The binder covers a patch of POP5, a protein subunit of ribonucleases P and MRP from Ogataea, where helices lie beside strands and loops. Hydrophobic side chains share this surface with polar and charged ones.

The target's sequence is: MVRLKSRYILFEIIYPEPAEFFYRSRKDAILALHRPCDAKITPKLLVQEIKTALQNNFGDYGLSMAVSLSIKYFSNRTSTGIIRIHRDNVRYIVAALTLIRQLRGQDVIIKCSAVSGSIKKCEDKAIELSKQLMVDVNLLELFEDEDEK

The starting design, a 94-residue minibinder, is: DDEMEKILKKPVLSKLPSQALRLPIAAENIYAIEDPEDAQELLKEIARRLNLNYTVSRGKSSSERSISFELDKDGFRIVMSDGSDVFIFTFKPQ

Folding the sequences together gives this model.
């Protein structure tokens, strides 16, 4: 009997800037890419959006790839989540996430930041991404505030 | 040679930036899938749904798994290596 293996996908929701692409500073660019998402975006909505993308792009066959799909973690504040899916279906879920163009009428790009057989590795990557954001913001603030003679 | 500054300063990016960001992120998403044939197939599918013209070619072998992006007068390129084979997707501006 073959043991079924799960994979975990760490994803981030990115809101591209539609009107102005000349950021005034590196800090502004970093903050724009990591903004909180709409509070009405829930794990239930995300599962449905993924299933809709699978159906629209791959038909009933694609939709069948979402049978074991679940969201193990999602935070609107960080626009970050973790999906659990069967190993053999990972590619269809990654494709669906890539093909989603809007959430609640807002343009989005969904980035898959890690794919792993261990939810711990996805959690560690999420912490690493948050730490890197904090380092970048703090360095920018230090340079803006420090003027030594 | 700051590629980010070159991208940010382009004068006609008002509609292209969301598409320009989508292709690199799509490539990274697909690169997370370990099988390079699956990665190529999905990138082609995504390019078709975005109505983008592209060509695929092979580069020299690489000893390290990597992904990179190049922008020049000939177009936008996604260069992917699986640690042996290198695949180059070239998207020309319309």
């Amino acid at each position: 009997m073959v043991r079924l293996k799960s994979r975990y996908i760490l994803f981030e929701i990115i809101y591209p800037e539609p009107a102005e692409f000349f950021y005034r500073s590196r800090k502004d660019a970093i903050l724009a890419l990591h903004r909180p998402c709409d509070a009405k975006i829930t794990p239930k909505l995300l599962v449905q959006e993924i299933k809709t993308a699978l159906q629209n792009n791959f038909g009933d066959y694609g939709l069948s790839m979402a049978v074991s799909l679940s969201i193990k973690y999602f935070s609107n504040r960080t626009s970050t989540g973790i999906i659990r899916i069967h190993r053999d279906n990972v590619r269809y879920i990654v494709a669906a996430l890539t093909l989603i163009r809007q959430l609640r009428g807002q343009d989005v790009i969904i980035k898959c930041s890690a794919v792993s057989g261990s939810i711990k590795k996805c959690e560690d990557k999420a912490i690493e991404l948050s730490k890197q954001l904090m380092v970048d913001v703090n360095l920018l603030e230090l340079f803006e505030d420090e003027d030594e003679k | 040679d700051d590629e980010m500054e070159k991208i940010l300063k382009k004068p006609v990016l008002s509609k292209l930036p969301s598409q320009a960001l989508r292709l690199p992120i799509a490539a990274e998403n697909i690169y997370a899938i370990e099988d390079p044939e699956d990665a190529q197939e999905l990138l082609k599918e995504i390019a078709r749904r975005l109505n983008l013209n592209y060509t695929v070619s092979r580069g020299k072998s690489s000893s390290e798994r990597s992904i990179s992006f190049e922008l020049d007068k000939d177009g936008f390129r996604i260069v992917m290596s699986d640690g042996s084979d290198v695949f180059i997707f070239t998207f020309k501006p319309q």

Every structure here is computed, and every verdict on binding is inferred from those models, with nothing measured. Each trial mutates the binder, starting from the best design so far, called the incumbent.

Would a variant with p.Ile33Val and p.Arg49Lys outcompete the starting design? Ile33, in helix 2, rests against target Arg91 and Val94. Arg49, in helix 3, hydrogen-bonds to target Asn57 and touches Leu99.

Prediction: Yes, plausibly it would, and both mutations are kept. Val33 retains its partners, while Lys49 bonds to Asn57 and, through its backbone, to target Arg101. The binder shifts, and its Glu34 gains a salt bridge with target Arg91. Shorter side chains may let it settle better, though neither mutation can be credited alone.

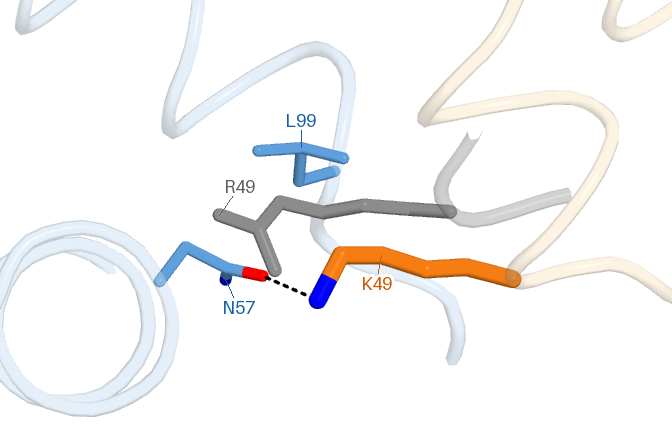
Here p.Arg49Lys is shown by target Asn57 and Leu99, with the old side chain gray, the new one orange and the target's residues blue. Throughout, dashed lines are the polar contacts of just the one model drawn; the text follows the consensus of the predictions, so the two can differ.

May I ask whether p.Val12Asp is bad news for binding? Val12, in helix 2, has no lasting contact with the target.

Prediction: Yes, it's bad news, and the incumbent stays. Asp12 reaches target Arg26, and binder Ser14 meets target Ser25. These added contacts do not explain the loss.

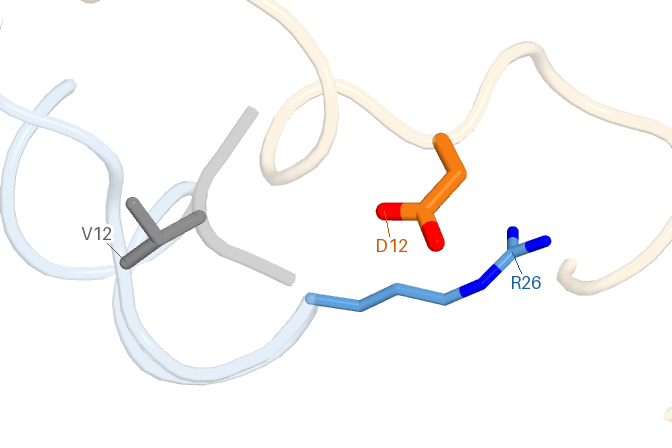
The site of p.Val12Asp is shown with target Arg26.

Would p.Ile25Phe with p.Lys49Trp disrupt binding? Ile25, in helix 2, lies against target Ile109 and Lys111, and Lys49 bonds to target Asn57 and Arg101.

Prediction: Yes, binding is badly disrupted, and the pair is dropped. The model finds no reliable placement for the binder. Either aromatic side chain may be too bulky for its site.

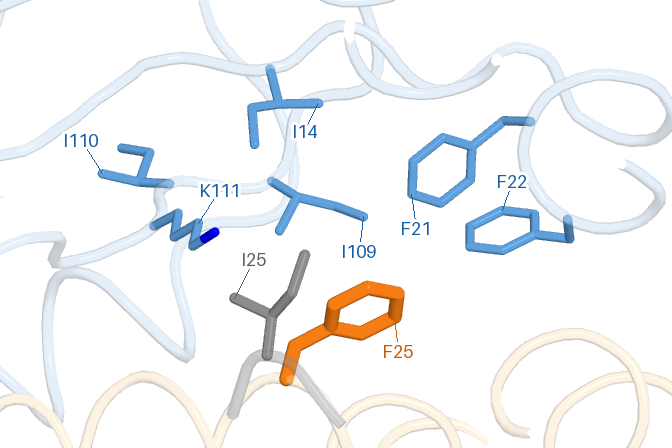
Target Ile14, Ile109 and Lys111 appear around p.Ile25Phe.

Assuming a variant with p.Ala26Leu and p.Leu50Met were built, would it beat the incumbent? Ala26, in helix 2, grazes target Thr98, and Leu50, in helix 3, leans on target Arg101.

Prediction: Probably not; it would fall short. Leu26 presses against Thr98, but Met50 only brushes target Leu99 and Arg101. The binder moves, gaining contacts along helix 3 but losing the salt bridge from its Glu34 to target Arg91, which may outweigh them.

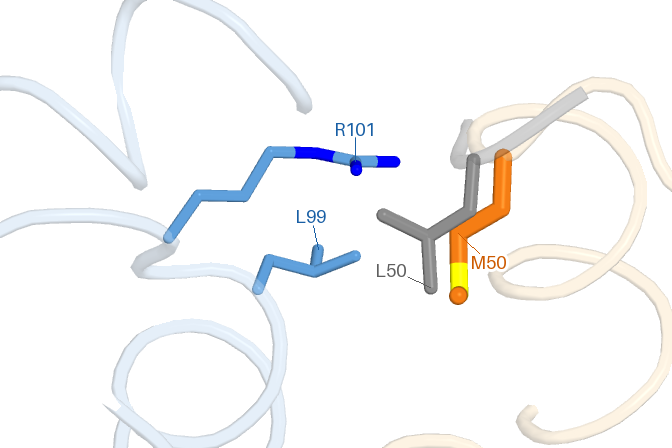
The site of p.Leu50Met is shown with target Leu99 and Arg101.

Would the p.Arg22Tyr variant outcompete the incumbent? Arg22, in helix 2, bonds to the backbone of target Val108 and touches Ile109.

Prediction: Yes, plausibly it would, and it becomes the incumbent. Tyr22 bonds to the backbone of target Thr98 and nestles against Thr98, Arg101 and Ile109, although binder Ser18 and Gln19 lose hydrogen bonds as the pose adjusts. A neutral ring likely suits this spot, offering packing and a hydrogen bond without a positive charge near Arg101.

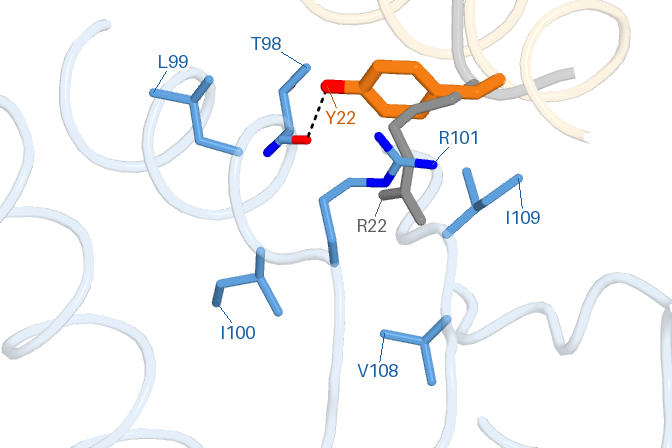
Target Thr98, Arg101, Val108 and Ile109 surround p.Arg22Tyr.

Are p.Glu5Leu and p.Asn29Thr together bad news for binding? Glu5, in helix 1, makes no regular target contact. Asn29, in helix 2, hydrogen-bonds to target Thr98 and the backbone of Ile110 and Cys112, and touches Lys111.

Prediction: Yes, very bad news, and neither is kept. No trustworthy complex emerges. The likelier cause is position 29, since threonine's lone hydroxyl probably cannot replace an amide that both donates and accepts hydrogen bonds.

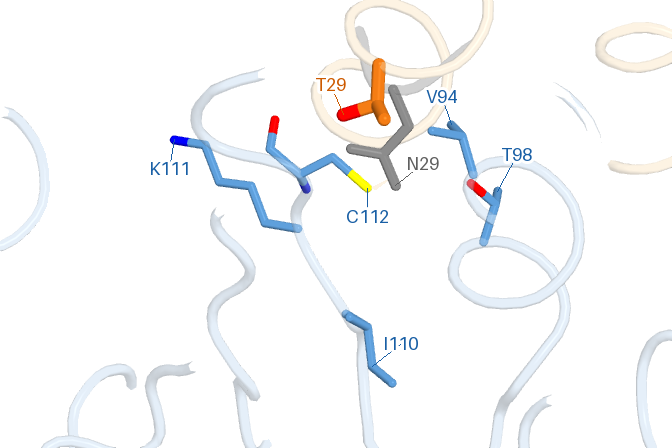
The site of p.Asn29Thr is shown with target Thr98, Ile110 and Cys112.

Would p.Glu5Trp with p.Leu16Phe disrupt binding? Neither Glu5 nor Leu16, in helix 2, consistently touches the target.

Prediction: Yes, binding is weakened, so the incumbent stands. Trp5 meets target Tyr23, Ser25, Arg26 and Ala29, while Phe16 finds no partner. Binder Asp2 and Glu28 gain salt bridges to target Arg26 and Lys111. The extra contacts leave the decline unexplained, though the accompanying shift may strain the fit elsewhere.

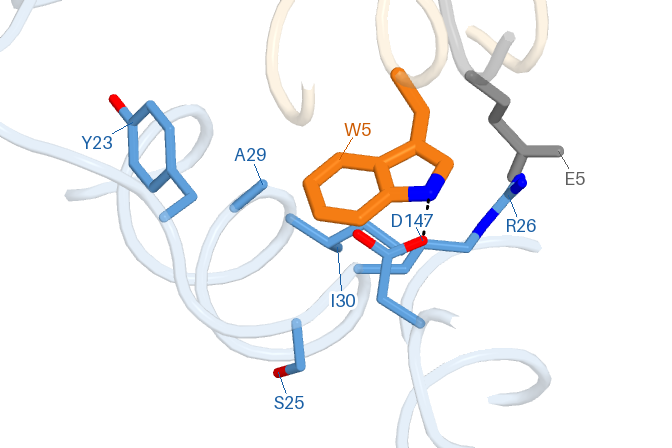
Target Tyr23, Ser25, Arg26 and Ala29 appear around p.Glu5Trp.

If the p.Asn29Val variant were built, would it beat the incumbent? Asn29 links target Thr98 to the strand bearing Ile110 and Cys112.

Prediction: Probably not; it would fall far short. This mutation alone leaves the binder without a dependable pose. Valine's side chain forms no hydrogen bonds, so it presumably leaves those polar target groups unpartnered.

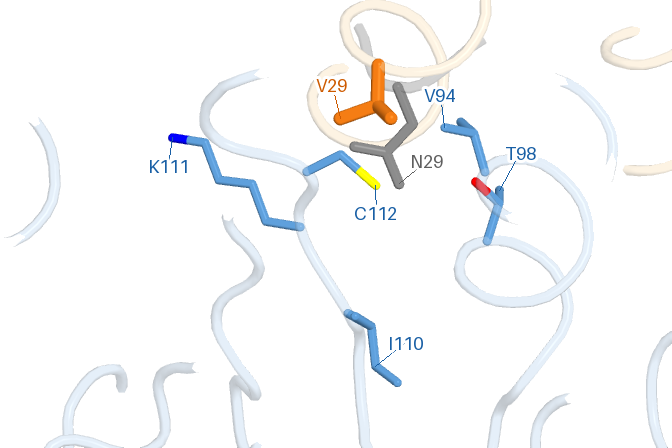
The site of p.Asn29Val is shown with target Thr98, Ile110 and Cys112.

Would a variant with p.Lys9Ser and p.Glu34Gly outcompete the incumbent? Lys9, in helix 1, touches target Arg26, and Glu34, in a loop, forms a salt bridge with target Arg91.

Prediction: No, plausibly it would lose by a wide margin. The binder moves, and neither new residue holds a target contact. Losing the charge pair is a likely cause, though the two mutations are not separated.

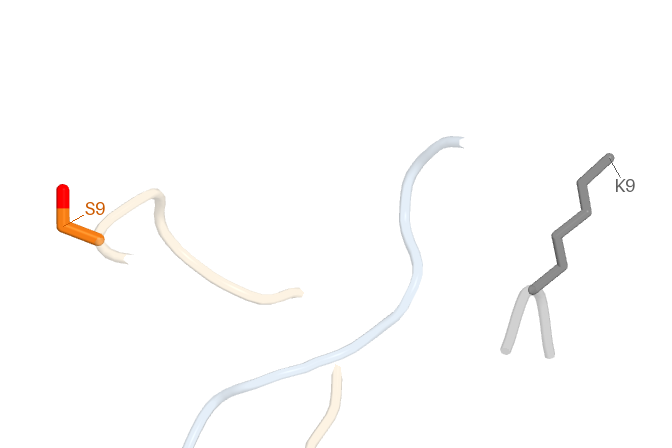
The site of p.Lys9Ser is shown, with no target residue near enough to draw.

Might p.Leu8His with p.Asn29Asp be bad news for binding? Leu8, in helix 1, just skims target Leu33, while Asn29 bonds to target Thr98, Ile110 and Cys112.

Prediction: Yes, very bad news, and both are discarded. The binder's position becomes uncertain. Aspartate has asparagine's shape but cannot donate hydrogen bonds to backbone carbonyls, which suggests that the amide itself matters. His8 may also contribute.

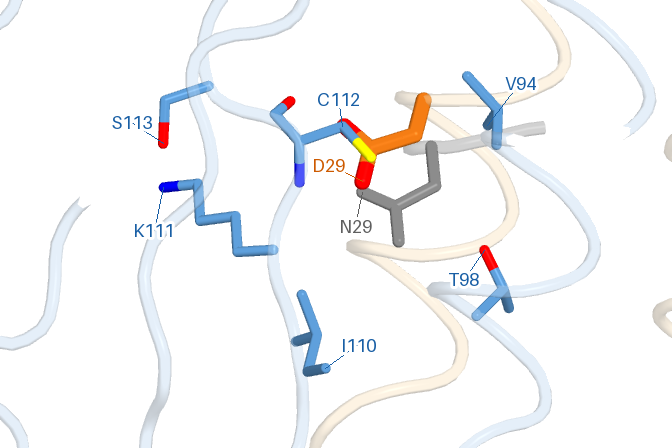
The site of p.Asn29Asp is shown with target Thr98, Ile110 and Cys112.

Would p.Pro17Val disrupt binding? Pro17, in helix 2, lightly touches target Ala19.

Prediction: No, binding looks undisturbed, and with no gain the incumbent remains. Val17 has no persistent partner, and the binder shifts, parting its Tyr22 ring from target Thr98. Position 17 seems to carry little of the interface.

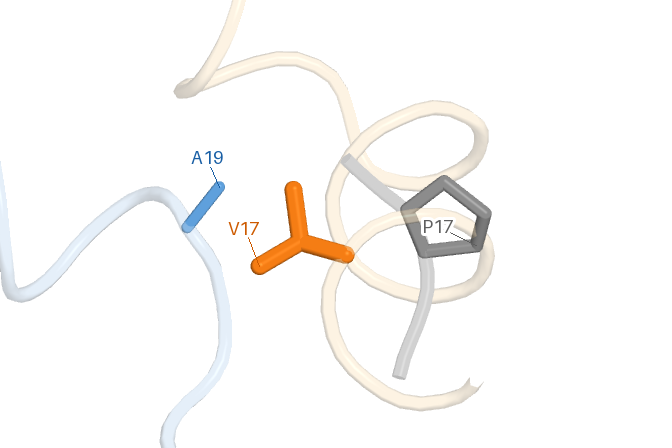
Target Ala19 appears beside p.Pro17Val.

Supposing p.Ser18Ile and p.Tyr22Pro were combined, would the variant beat the incumbent? Ser18, in helix 2, has no firm target contact here, whereas Tyr22 engages target Thr98, Arg101 and Ile109.

Prediction: Probably not; it would fall well short. No convincing docking is found. Proline removes the ring and hydroxyl and may kink helix 2, making it the stronger suspect.

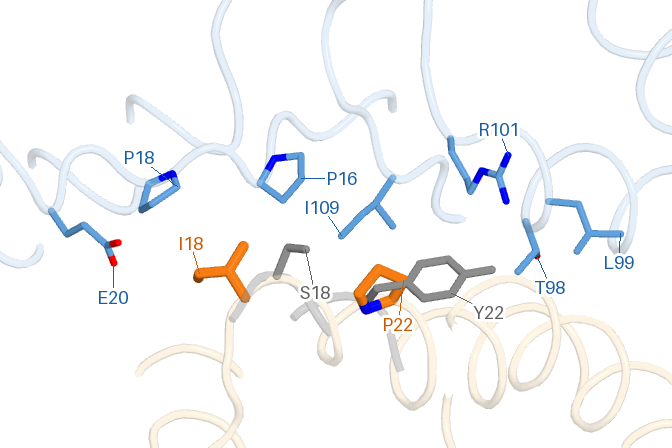
Both p.Tyr22Pro and p.Ser18Ile are shown with target Pro16, Thr98, Arg101 and Ile109.

Would a variant with p.Pro17Lys and p.Ile25Val outcompete the incumbent? Pro17 grazes target Ala19, and Ile25 sits against target Ile109 and Lys111.

Prediction: Yes, plausibly it would, and both are carried forward. Lys17 brushes target Ala19 and Glu20, and Val25 keeps isoleucine's partners. As the pose changes, binder Gln19 bonds to target Arg101, while Tyr22 and Ile46 lose packing against target Thr98 and Leu99, respectively. Valine may fit the strand more snugly, or lysine may suit the acidic Glu20; the trial cannot tell which.

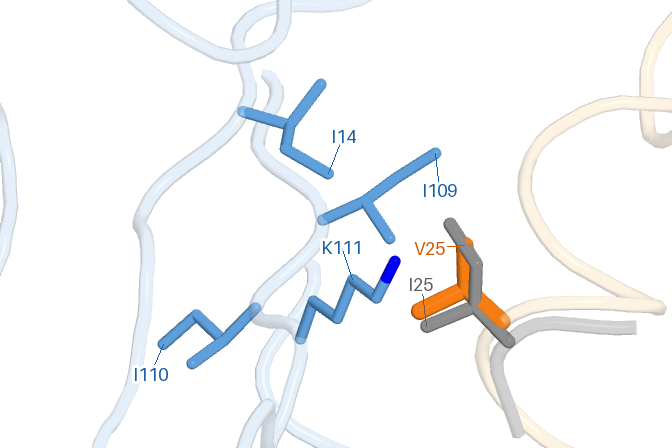
Target Ile14, Ile109 and Lys111 surround p.Ile25Val.

May I ask whether p.Ser18Lys with p.Pro93Leu is bad news for binding? Ser18 now rests against target Ala19, and Pro93, in a loop, has no stable target contact.

Prediction: Yes, very bad news, and the incumbent holds. Neither new residue engages the target. The binder slips, its Gln19 losing target Arg101 and its Val33 losing target Arg91. A long side chain at 18 may unseat helix 2, though Leu93 could share the blame.

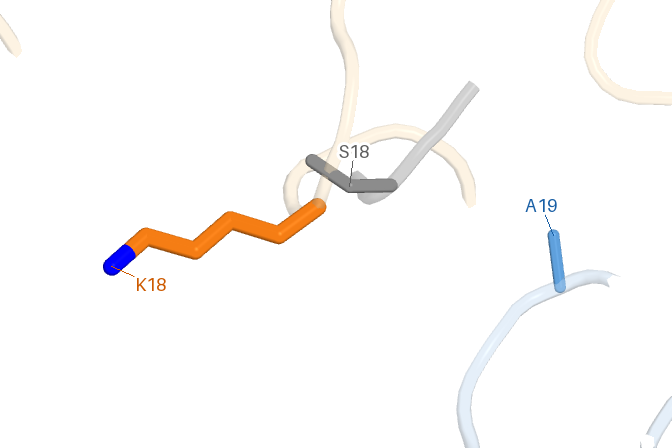
Target Ala19 appears beside p.Ser18Lys.

Would p.Val12Leu with p.Ser18Lys disrupt binding? Val12 has no regular target partner, and Ser18 touches target Ala19.

Prediction: Yes, binding is weakened, and the pair is set aside. Leu12 finds no partner, while Lys18 forms a salt bridge with target Asp107. Binder Ile46 regains target Leu99, but Val33 leaves target Val115. Both Lys18 variants lose the Ala19 contact and shift the binder, hinting that a small residue fits better.

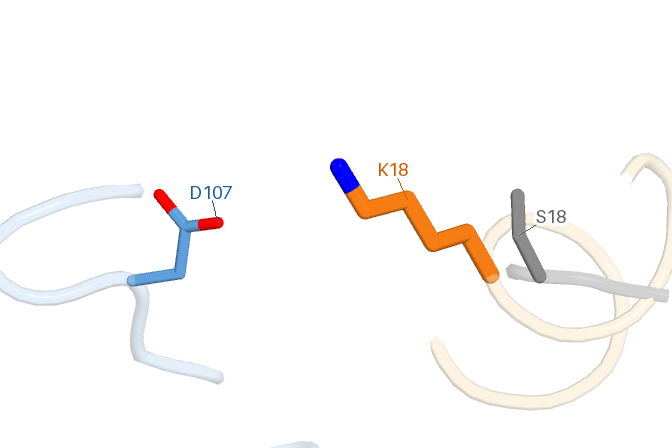
The site of p.Ser18Lys is shown with target Asp107.

Were a variant with p.Leu8Phe and p.Val25Lys built, would it beat the incumbent? Leu8 now lacks a consistent target contact, while Val25 lies against target Ile109 and Lys111.

Prediction: Probably not; it would fall far short. Phe8 gains no partner, and Lys25 keeps only Ile109. Helix 3 adds contacts, but binder Gln19, Tyr22 and Val33 lose theirs with target Arg101, Ile109 and Arg91, respectively. Lysine's length and its charge near Lys111 probably displace helix 2, although Phe8 is not tested alone.

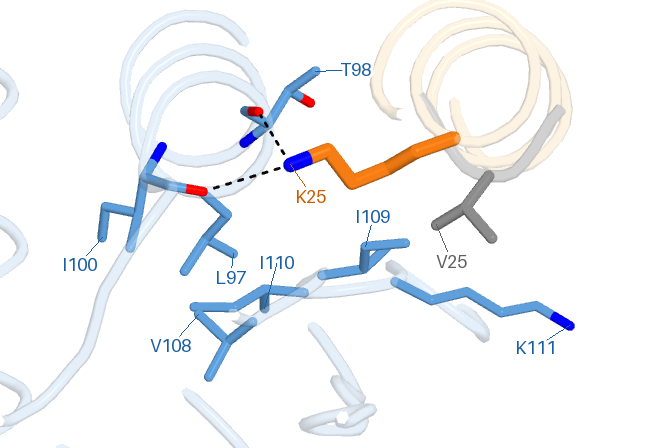
Target Thr98, Ile109 and Lys111 appear around p.Val25Lys.

The best design overall carries p.Pro17Lys, p.Arg22Tyr, p.Ile25Val, p.Ile33Val and p.Arg49Lys. Its interface is modelled with confidence, and it is predicted to bind far better than the starting design.

Its sequence is: DDEMEKILKKPVLSKLKSQALYLPVAAENIYAVEDPEDAQELLKEIARKLNLNYTVSRGKSSSERSISFELDKDGFRIVMSDGSDVFIFTFKPQ

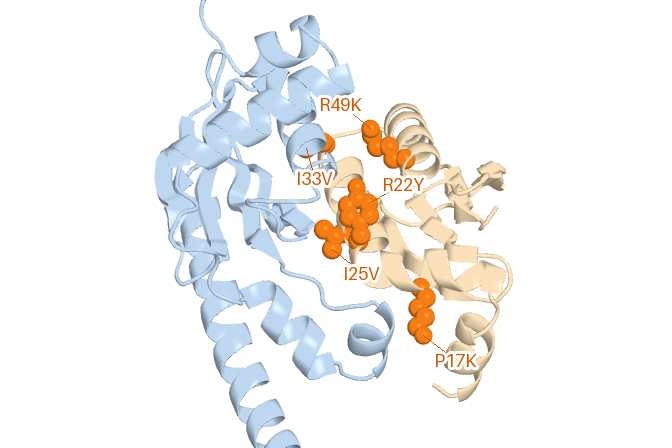
The whole final complex shows the target in pale blue and the binder in pale orange, with side chains that differ from the start as orange spheres.

The predictions favor a binder whose helix 2 carries most of the interface. They favor asparagine at 29, bonding to target Thr98 and the backbone of Ile110 and Cys112, and tyrosine at 22, beside target Arg101 and Ile109. Paired mutations suggest compact hydrophobic residues at 25, against target Ile109 and Lys111, and at 33, against target Arg91, Val94 and Val115. Around these, the favored design has a small Ser18 by target Ala19, acidic Glu34 and Asp38 pairing with target Arg91, and Lys49 bonding to target Asn57.

The predictions argue against valine, threonine or aspartate at 29. Less directly, they discourage proline at 22, aromatic bulk at 25 or 49, lysine at 18 or 25, and glycine at 34. New contacts from positions 5 and 12 bring no predicted benefit, so the favored course is to refine the fit of helix 2 while preserving the hydrogen bonds of Asn29.